The target is the bacterial immunity protein Imm1, possibly a single domain of it.

Target sequence: MSQPWVILTRRYGGDTRSPSVAQLAEAVAELYHEILPGMTENDYAEHGAASLCHGFDDGPMYVLEVDRLREVTWEEWGDQDYEQELAPPRRMREVTEDQALRLWSWLAEGQIDRVRSLPWE

Starting nanobody sequence: QVQLQESGGGLVQAGGSLRLSCAASGSTSSISTMGWYRQAPGKEREFVATISSAGFTYYADSVKGRFTISRDNAKNTVYLQMNSLKPEDTAVYYCAVRLLRNGRLPPNPSYWGQGTQVTVSS

The predicted pose of the binder on its target:
């Protein structure tokens, strides 16, 4: 029986398995508010976003990417290596910090149908 | 394909230090993050530290302030300086790398080393 897993991959590549709400909030705040001297355009390309993945050992992976430009992307993958896209990515712009935390919290709780049915675009 | 070779493990007394190294070879151009994980007997493997190609780092709470990760991009080598070691740090330490896939970091590392034993005696 496949057990669901939840992994937060933070903007610099750190992992948090089964993140708490406080850890999710810290990661959103990091994206929206952290300013680091010397961060280049290439650094933003590598480190501009964090992703929360809710997946299953042999099944799909559902992803909410939040970036520092306050855009959220919903993705559905057939694997955990981003190889088999199950649907086109969908986006939401001007997402507030509280909304981003709510989206990640819903996904962490496994409310995949709720997230999928939001007014993306 | 990426091959990872760890070195630097061993036996050390509590309070001591060790420095682990891991060199990557093969198809290394797509390596984005390099990091360390560890597994004690009977436990799940856990995250220890990671470093991006630009040098930004994260640490597990259990090692913050005691361990320092660093990276030499020219040598495709990552290091873990472990200070103030405790018996609880006893584990097999694994080097791991993530490749960017479609501009994204997968939630799990792409390649793993064979591991190096670190034993901290009281």
């Amino acid at each position: 029986m496949s057990q669901p897993w939840v992994i937060l991959t933070r903007r610099y590549g750190g992992d948090t398995r089964s993140p708490s709400v406080a850890q999710l909030a810290e990661a959103v705040a990091e994206l929206y508010h952290e300013i680091l001297p010397g961060m280049t355009e290439n650094d933003y390309a590598e480190h501009g976003a964090a992703s929360l993945c809710h997946g299953f050992d042999d099944g799909p992976m559902y992803v909410l990417e939040v970036d520092r430009l306050r855009e959220v992307t919903w993705e559905e993958w057939g694997d955990q290596d981003y190889e088999q896209e199950l649907a086109p990515p969908r986006r939401m712009r001007e997402v507030t910090e509280d909304q981003a935390l709510r989206l990640w919290s819903w996904l962490a709780e496994g409310q995949i149908d709720r997230v999928r049915s939001l007014p993306w675009e | 394909q990426v091959q990872l070779q760890e070195s630097g493990g061993g036996l050390v007394q509590a309070g001591g230090s060790l420095r682990l190294s891991c060199a990557a070879s093969g198809s290394t151009s797509s390596i984005s993050t390099m990091g360390w994980y560890r597994q004690a007997p009977g436990k799940e493997r856990e995250f220890v530290a990671t470093i991006s190609s630009a040098g930004f780092t994260y640490y597990a709470d259990s090692v913050k302030g005691r361990f320092t990760i660093s990276r030499d991009n020219a040598k495709n080598t990552v290091y873990l300086q472990m200070n103030s070691l405790k018996p609880e740090d006893t584990a097999v330490y694994y080097c791991a790398v993530r490749l960017l896939r479609n501009g994204r970091l997968p939630p799990n590392p792409s390649y793993w080393g064979q591991g190096t034993q670190v034993t901290v005696s009281s």

Residues are numbered sequentially along each chain, not by an antibody scheme. All structures and binding outcomes here are computed predictions, not measurements.

The nanobody's framework and CDR2 lie along target residues R10 to D15, with CDR2 also reaching the helical D43 and E46. In CDR3, R98, R101 and R104 form salt bridges with the target's D15, E83 and E75, while P107 rests on its strands. Every mutation is made in the nanobody, on the best design so far, called the template.

## Variant 1: positions 58 and 108

Y58 in CDR2 lies against the target's R10, Y12 and G14 and hydrogen-bonds to its E30. N108 in CDR3 hydrogen-bonds to target Q80. What follows from Y to R at position 58 with N to S at position 108?

Result: The variant scores below the template. R58 forms a salt bridge with target E30 but brings positive charge close to R10, and S108 loses the bond to Q80. Either the repulsion or the lost bond could be responsible.

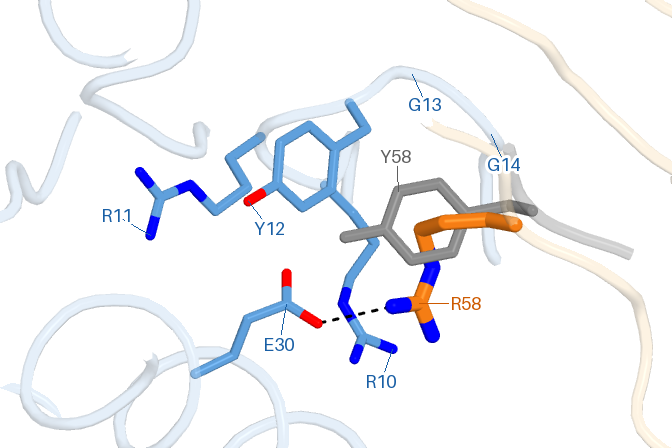
Y to R at position 58 near target R10, Y12 and E30, with the old side chain gray, the new one orange and the target blue. The close-ups each come from a single predicted structure, whose polar contacts are dashed; the text counts only contacts that most of the models share.

## Variant 2: positions 50 and 54

In CDR2, T50 rests on target G13, and A54 grazes target D43 and H47. How does T to I at position 50 fare alongside A to S at position 54?

Result: This pair also scores below the template. I50 still meets G13 and S54 hydrogen-bonds to D43, but the nanobody's Y58 loses contact with target E30. That loss may matter, though neither mutation can be singled out.

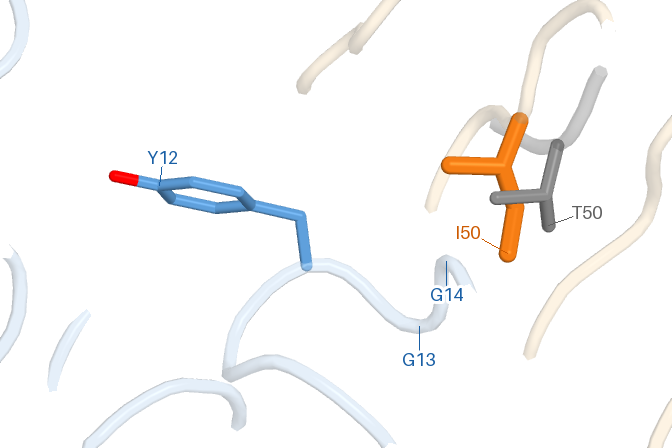
T to I at position 50, beside target Y12, G13 and G14.

## Variant 3: position 58

Y58 spans the target's R10, Y12, G14 and E30. What does Y to D at position 58 do?

Result: It scores above the template and replaces it. D58 gives up Y12 and E30, keeps G14 and forms a salt bridge with R10. Complementing that arginine's charge appears to be worth more than the ring's broader contact.

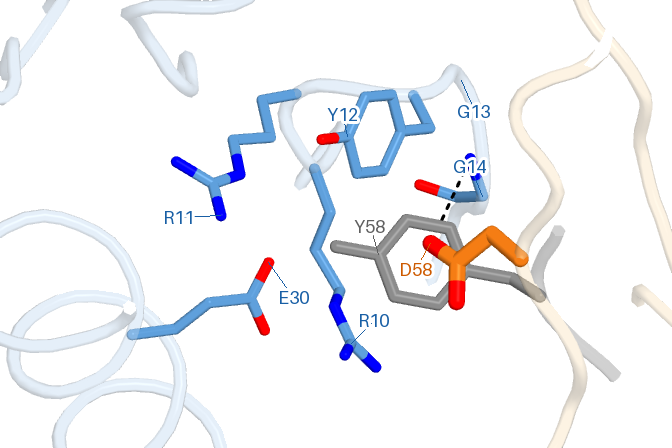
Y to D at position 58, with target R10, Y12, G14 and E30.

## Variant 4: positions 52 and 104

S52 in CDR2 only brushes target H47. R104 in CDR3 pairs with target E75 and leans on Y82. What happens with S to Y at position 52 and R to V at position 104?

Result: The variant scores far below the template, and no reliable binding mode is predicted. Valine cannot form the salt bridge, and tyrosine may crowd the interface, but their effects cannot be separated.

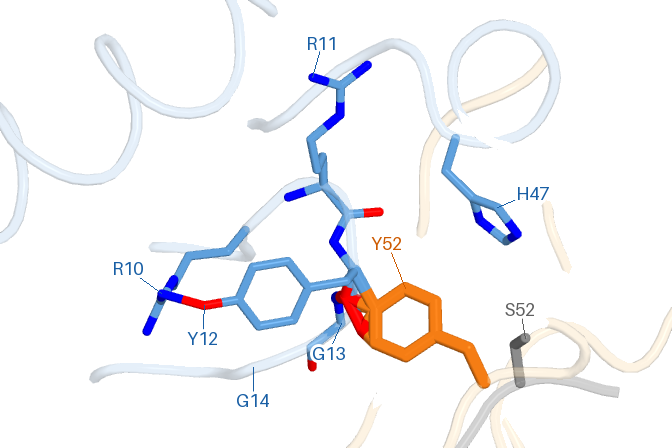
S to Y at position 52, with target R10 to G14 and H47.

## Variant 5: position 50

T50 sits against the target's G13. What is the effect of T to K at position 50?

Result: Again the design scores far below the template, with no dependable placement on the target. Glycine lets a partner come close to the backbone, which probably leaves little room for a long, charged side chain.

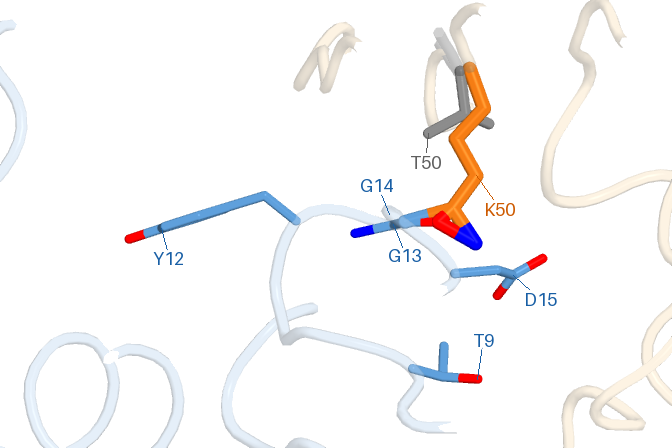
T to K at position 50, near target Y12, G13, G14 and D15.

## Variant 6: position 106

P106 in CDR3 skims the target's loop residues Q80, D81 and Y82. How does P to T at position 106 compare?

Result: Threonine scores below proline. It touches the same residues just as lightly, and the nanobody's R104 gains a salt bridge with target E65. The contacts do not explain the drop; proline's rigid backbone may help shape CDR3.

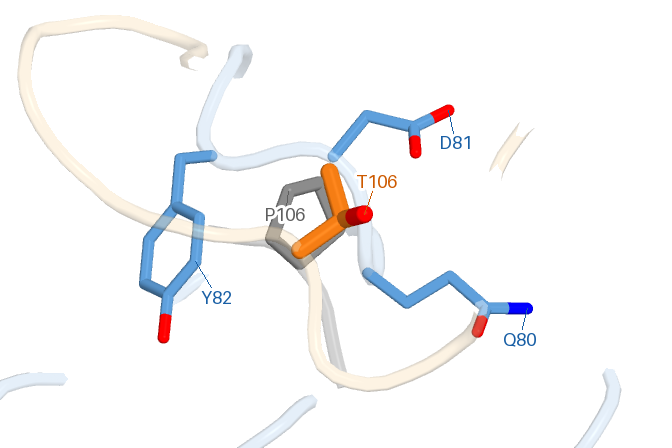
P to T at position 106, facing target Q80, D81 and Y82.

## Variant 7: position 107

P107 in CDR3 nestles against the target's W5, I7, C53 and M61, a largely hydrophobic patch of strand. What comes of P to I at position 107?

Result: The variant scores far below the template. I107 touches only C53 and Y82, and the nanobody's N102, R104 and N108 lose their contacts with target Y82 or Q80. Despite gains elsewhere, the branched side chain seems to unseat this part of CDR3.

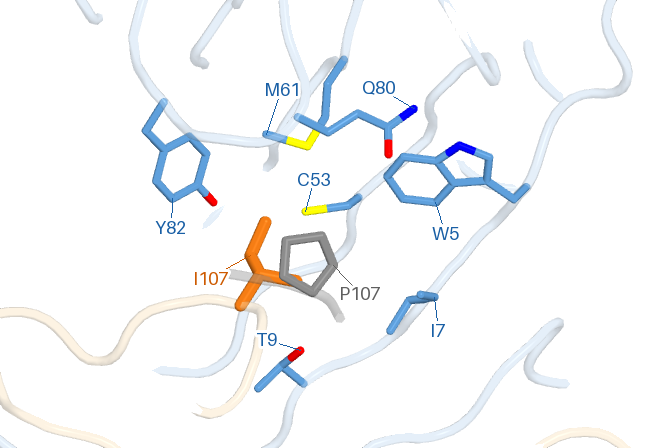
P to I at position 107, among target W5, I7, C53, M61 and Y82.

## Variant 8: position 107

P107 still occupies the target's W5, I7, C53 and M61 patch. What about P to S at position 107?

Result: It scores about level with the template, which is kept. The nanobody shifts, and S107 hydrogen-bonds to target T9 and Y82. These bonds may offset the lost packing, suggesting that compactness matters more here than hydrophobicity alone.

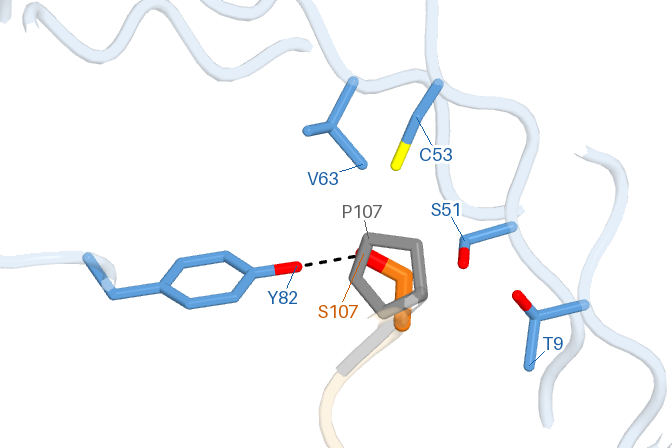
P to S at position 107 near target T9, C53 and Y82, with the old binder laid onto the new pose.

## Variant 9: position 58

D58 pairs with target R10 and touches G14. Where does D to P at position 58 leave the design?

Result: It scores far below the template. P58 contacts target Y12 and G14, but the salt bridge is gone. Losing the charge is a likely cause, and proline may also strain the backbone.

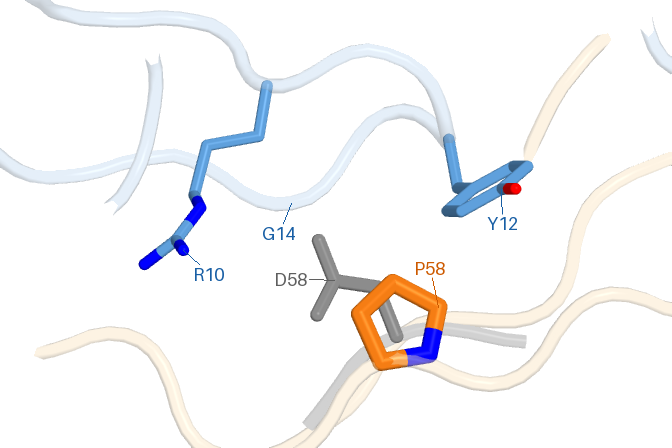
D to P at position 58, beside target R10, Y12 and G14.

## Variant 10: position 105

L105 in CDR3 makes only glancing contact with target G13 and Y82. What does L to I at position 105 bring?

Result: Isoleucine scores below leucine. It grazes only Y82, and the nanobody's Y37 stops packing against target D15. Branching closer to the backbone may leave this side chain less able to reach toward G13.

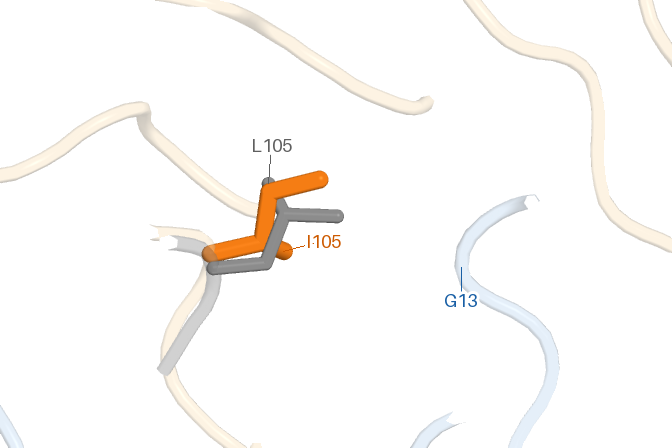
L to I at position 105, near target G13.

## Variant 11: position 106

P106 lies at the edge of target Q80, D81 and Y82. How does P to S at position 106 fare?

Result: This variant scores below the template. S106 keeps the same faint contacts, while the neighboring P107 loses target I7. Since threonine also falls short, P106 probably helps by holding the loop in position.

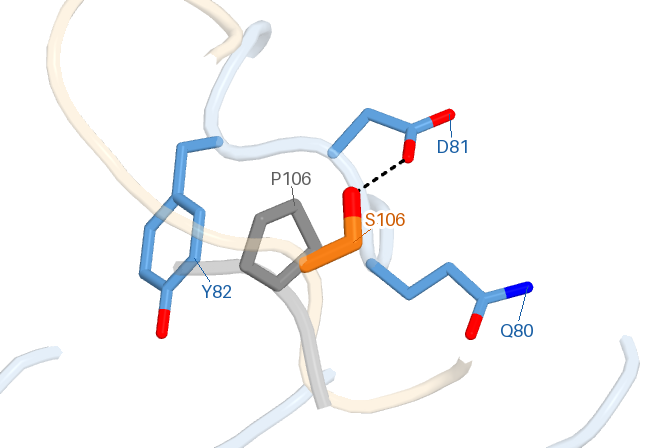
P to S at position 106, alongside target Q80, D81 and Y82.

## Variant 12: position 58

D58 holds the salt bridge to target R10 and rests on G14. What follows from D to N at position 58?

Result: Asparagine scores far below aspartate. N58 keeps G14 but loses the bridge to R10. The two side chains are nearly the same size and shape, so this is the clearest sign that the negative charge matters.

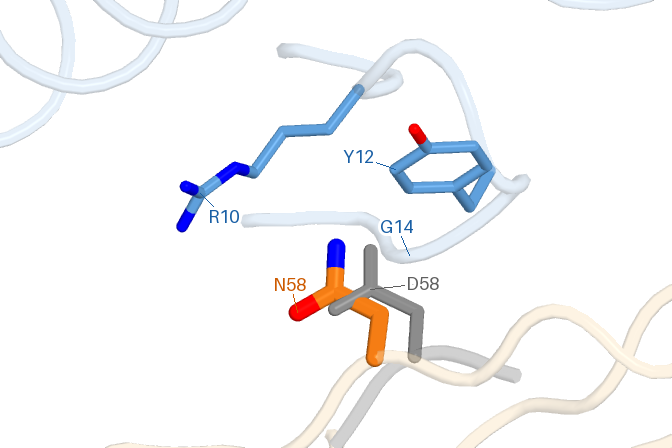
D to N at position 58, with target R10, Y12 and G14.

## Variant 13: positions 57 and 104

T57 in CDR2 brushes target Y12, while R104 engages target E75 and Y82. What is the effect of T to L at position 57 with R to K at position 104?

Result: The scores are about even, and the template stays. L57 remains peripheral. K104 keeps both partners and adds a salt bridge to target E65. Either positive residue seems to suit this acidic site, although the two mutations could mask each other.

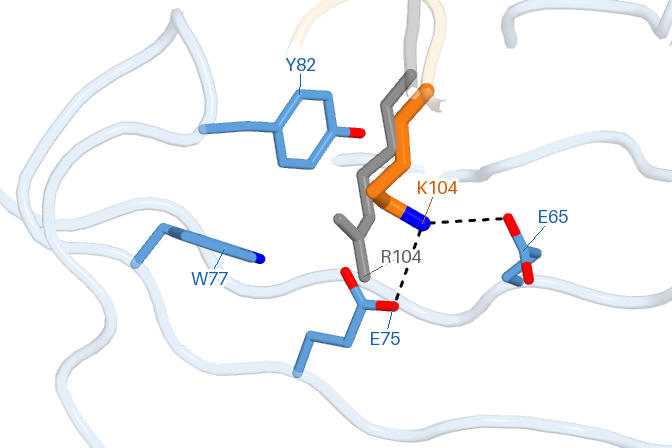
R to K at position 104, among target E65, E75, W77 and Y82.

## Variant 14: position 50

T50 lies against target G13. What happens with T to Y at position 50?

Result: The design scores far below the template, even though Y50 covers target Y12, G13 and G14 and hydrogen-bonds to the G14 backbone. Those contacts do not explain the fall. Together with the lysine result, it suggests that this position tolerates bulk poorly.

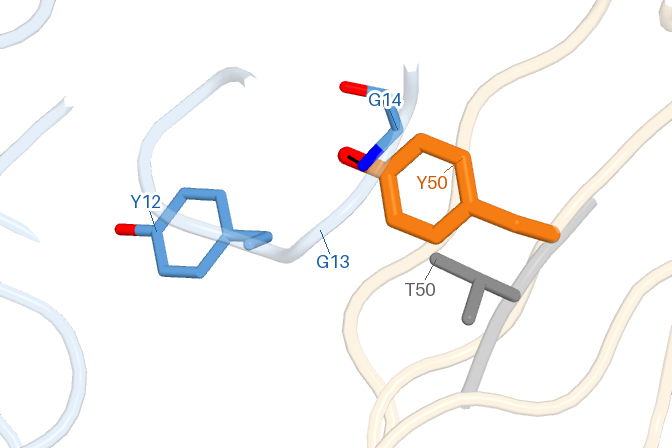
T to Y at position 50, over target Y12, G13 and G14.

## Variant 15: position 105

L105 lightly touches target G13 and Y82. How does L to F at position 105 compare?

Result: Phenylalanine scores above leucine, and this variant becomes the template. F105 packs against target T9, Y12 and G13, while the nanobody's S32, S52 and F56 gain contacts with target E46, H47 and L36, respectively. The ring likely fills space that leucine leaves open.

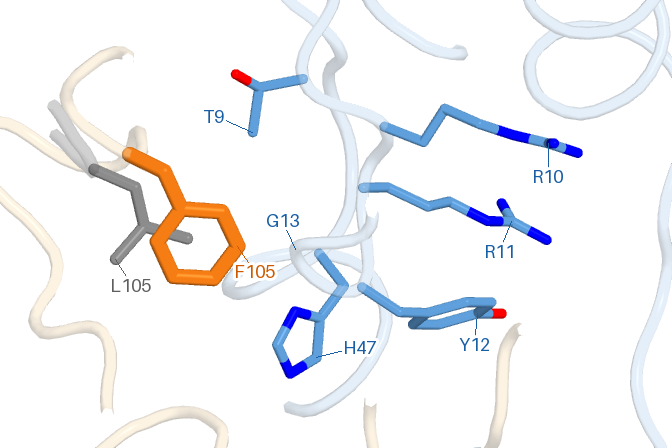
L to F at position 105, near target T9, Y12 and G13.

## Variant 16: positions 54 and 100

A54 in CDR2 grazes target D43, and L100 in CDR3 rests on target E46. What comes of A to Q at position 54 with L to R at position 100?

Result: The pair scores above the template, and both mutations are carried forward. Q54 hydrogen-bonds to target E46 and H47, and R100 to H47 and the E46 backbone. The nanobody's S32 and S52 lose their contacts there. Long polar side chains appear to suit this polar surface, though neither mutation is tested alone.

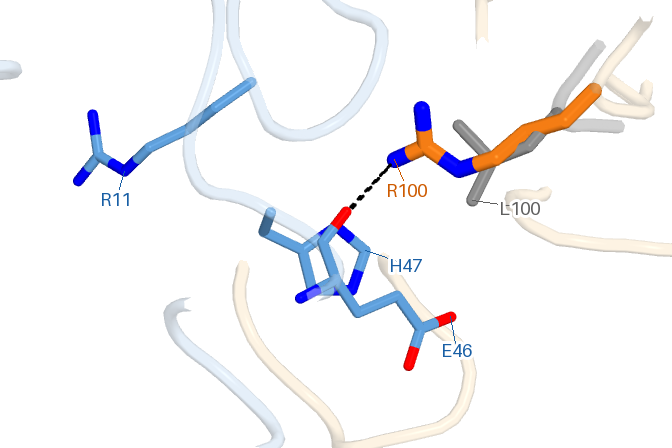
L to R at position 100, beside target R11, E46 and H47.

## Variant 17: position 105

In the current template, F105 lies on target T9 and G13. What does F to L at position 105 do?

Result: The reversal scores below the template. L105 merely grazes target Y82, and the nanobody's T50 and Q54 lose hydrogen bonds to target Y12 and E46. The ring's packing seems to remain useful alongside Q54 and R100.

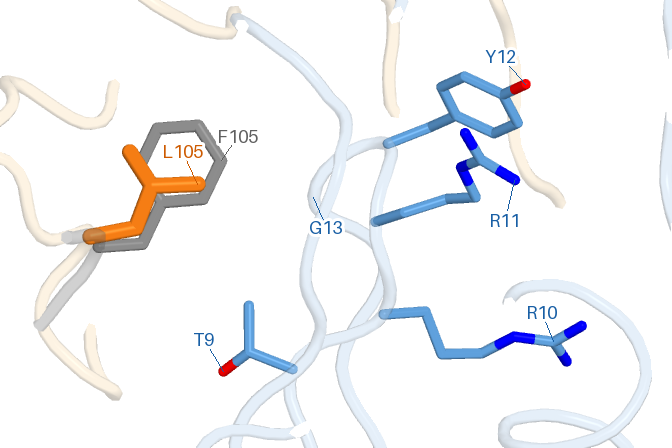
F to L at position 105, with target T9 to G13.

## Variant 18: position 32

S32 in CDR1 is in faint contact with target E46 and H47. How does S to Y at position 32 fare?

Result: It scores below the template. Y32 packs against both residues and hydrogen-bonds to H47 and the backbones of target R11 and E46. Meanwhile, the nanobody's R101 trades its salt bridge with target E83 for one with D81. The contacts offer no clear reason for the drop.

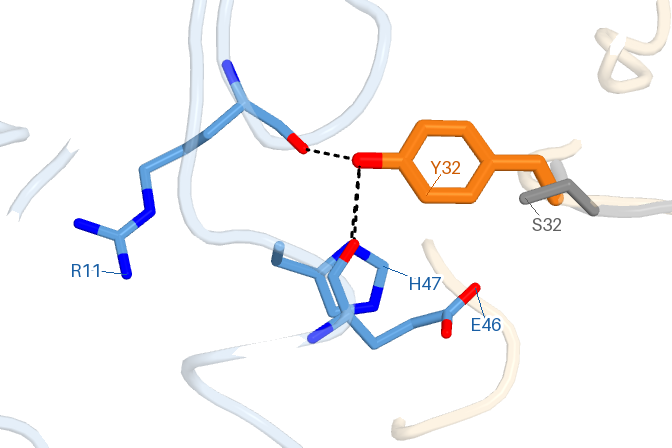
S to Y at position 32, near target R11, E46 and H47.

## What the target wants

The best design is variant 16, which carries Q54, D58, R100 and F105. It scores far above the start, and its interface is predicted with confidence.

Final sequence: QVQLQESGGGLVQAGGSLRLSCAASGSTSSISTMGWYRQAPGKEREFVATISSQGFTDYADSVKGRFTISRDNAKNTVYLQMNSLKPEDTAVYYCAVRLRRNGRFPPNPSYWGQGTQVTVSS

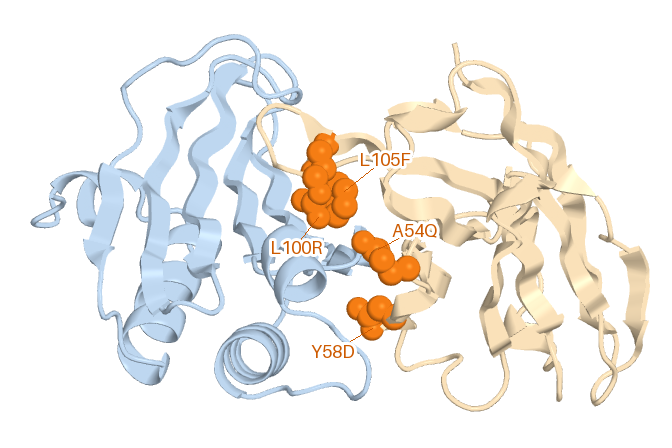
The final complex, with the target pale blue, the nanobody pale orange and side chains that differ from the start as orange spheres.

The predictions favor a negative charge at nanobody position 58, facing target R10, and an aromatic ring at 105, over target T9 and G13. They also favor Q54 and R100 together, hydrogen-bonding to target E46 and H47. Position 50 does best with its small threonine, and 106 with proline. Position 107 suits a compact residue: proline on the hydrophobic patch, or serine in a shifted pose.

Positive side chains at 98, 101 and 104 meet the target's acidic D15, E83 and E75, and the framework's Y37 and F47 and CDR2's F56 also remain in the modelled interface. Of these positions only 104 is varied, and lysine appears acceptable there.

The predictions argue against bulk at 50, losing the charge at 58, isoleucine at 105 or 107, serine or threonine at 106, and tyrosine at 32. As the tyrosines at 32 and 50 show, added contacts alone do not ensure better predicted binding.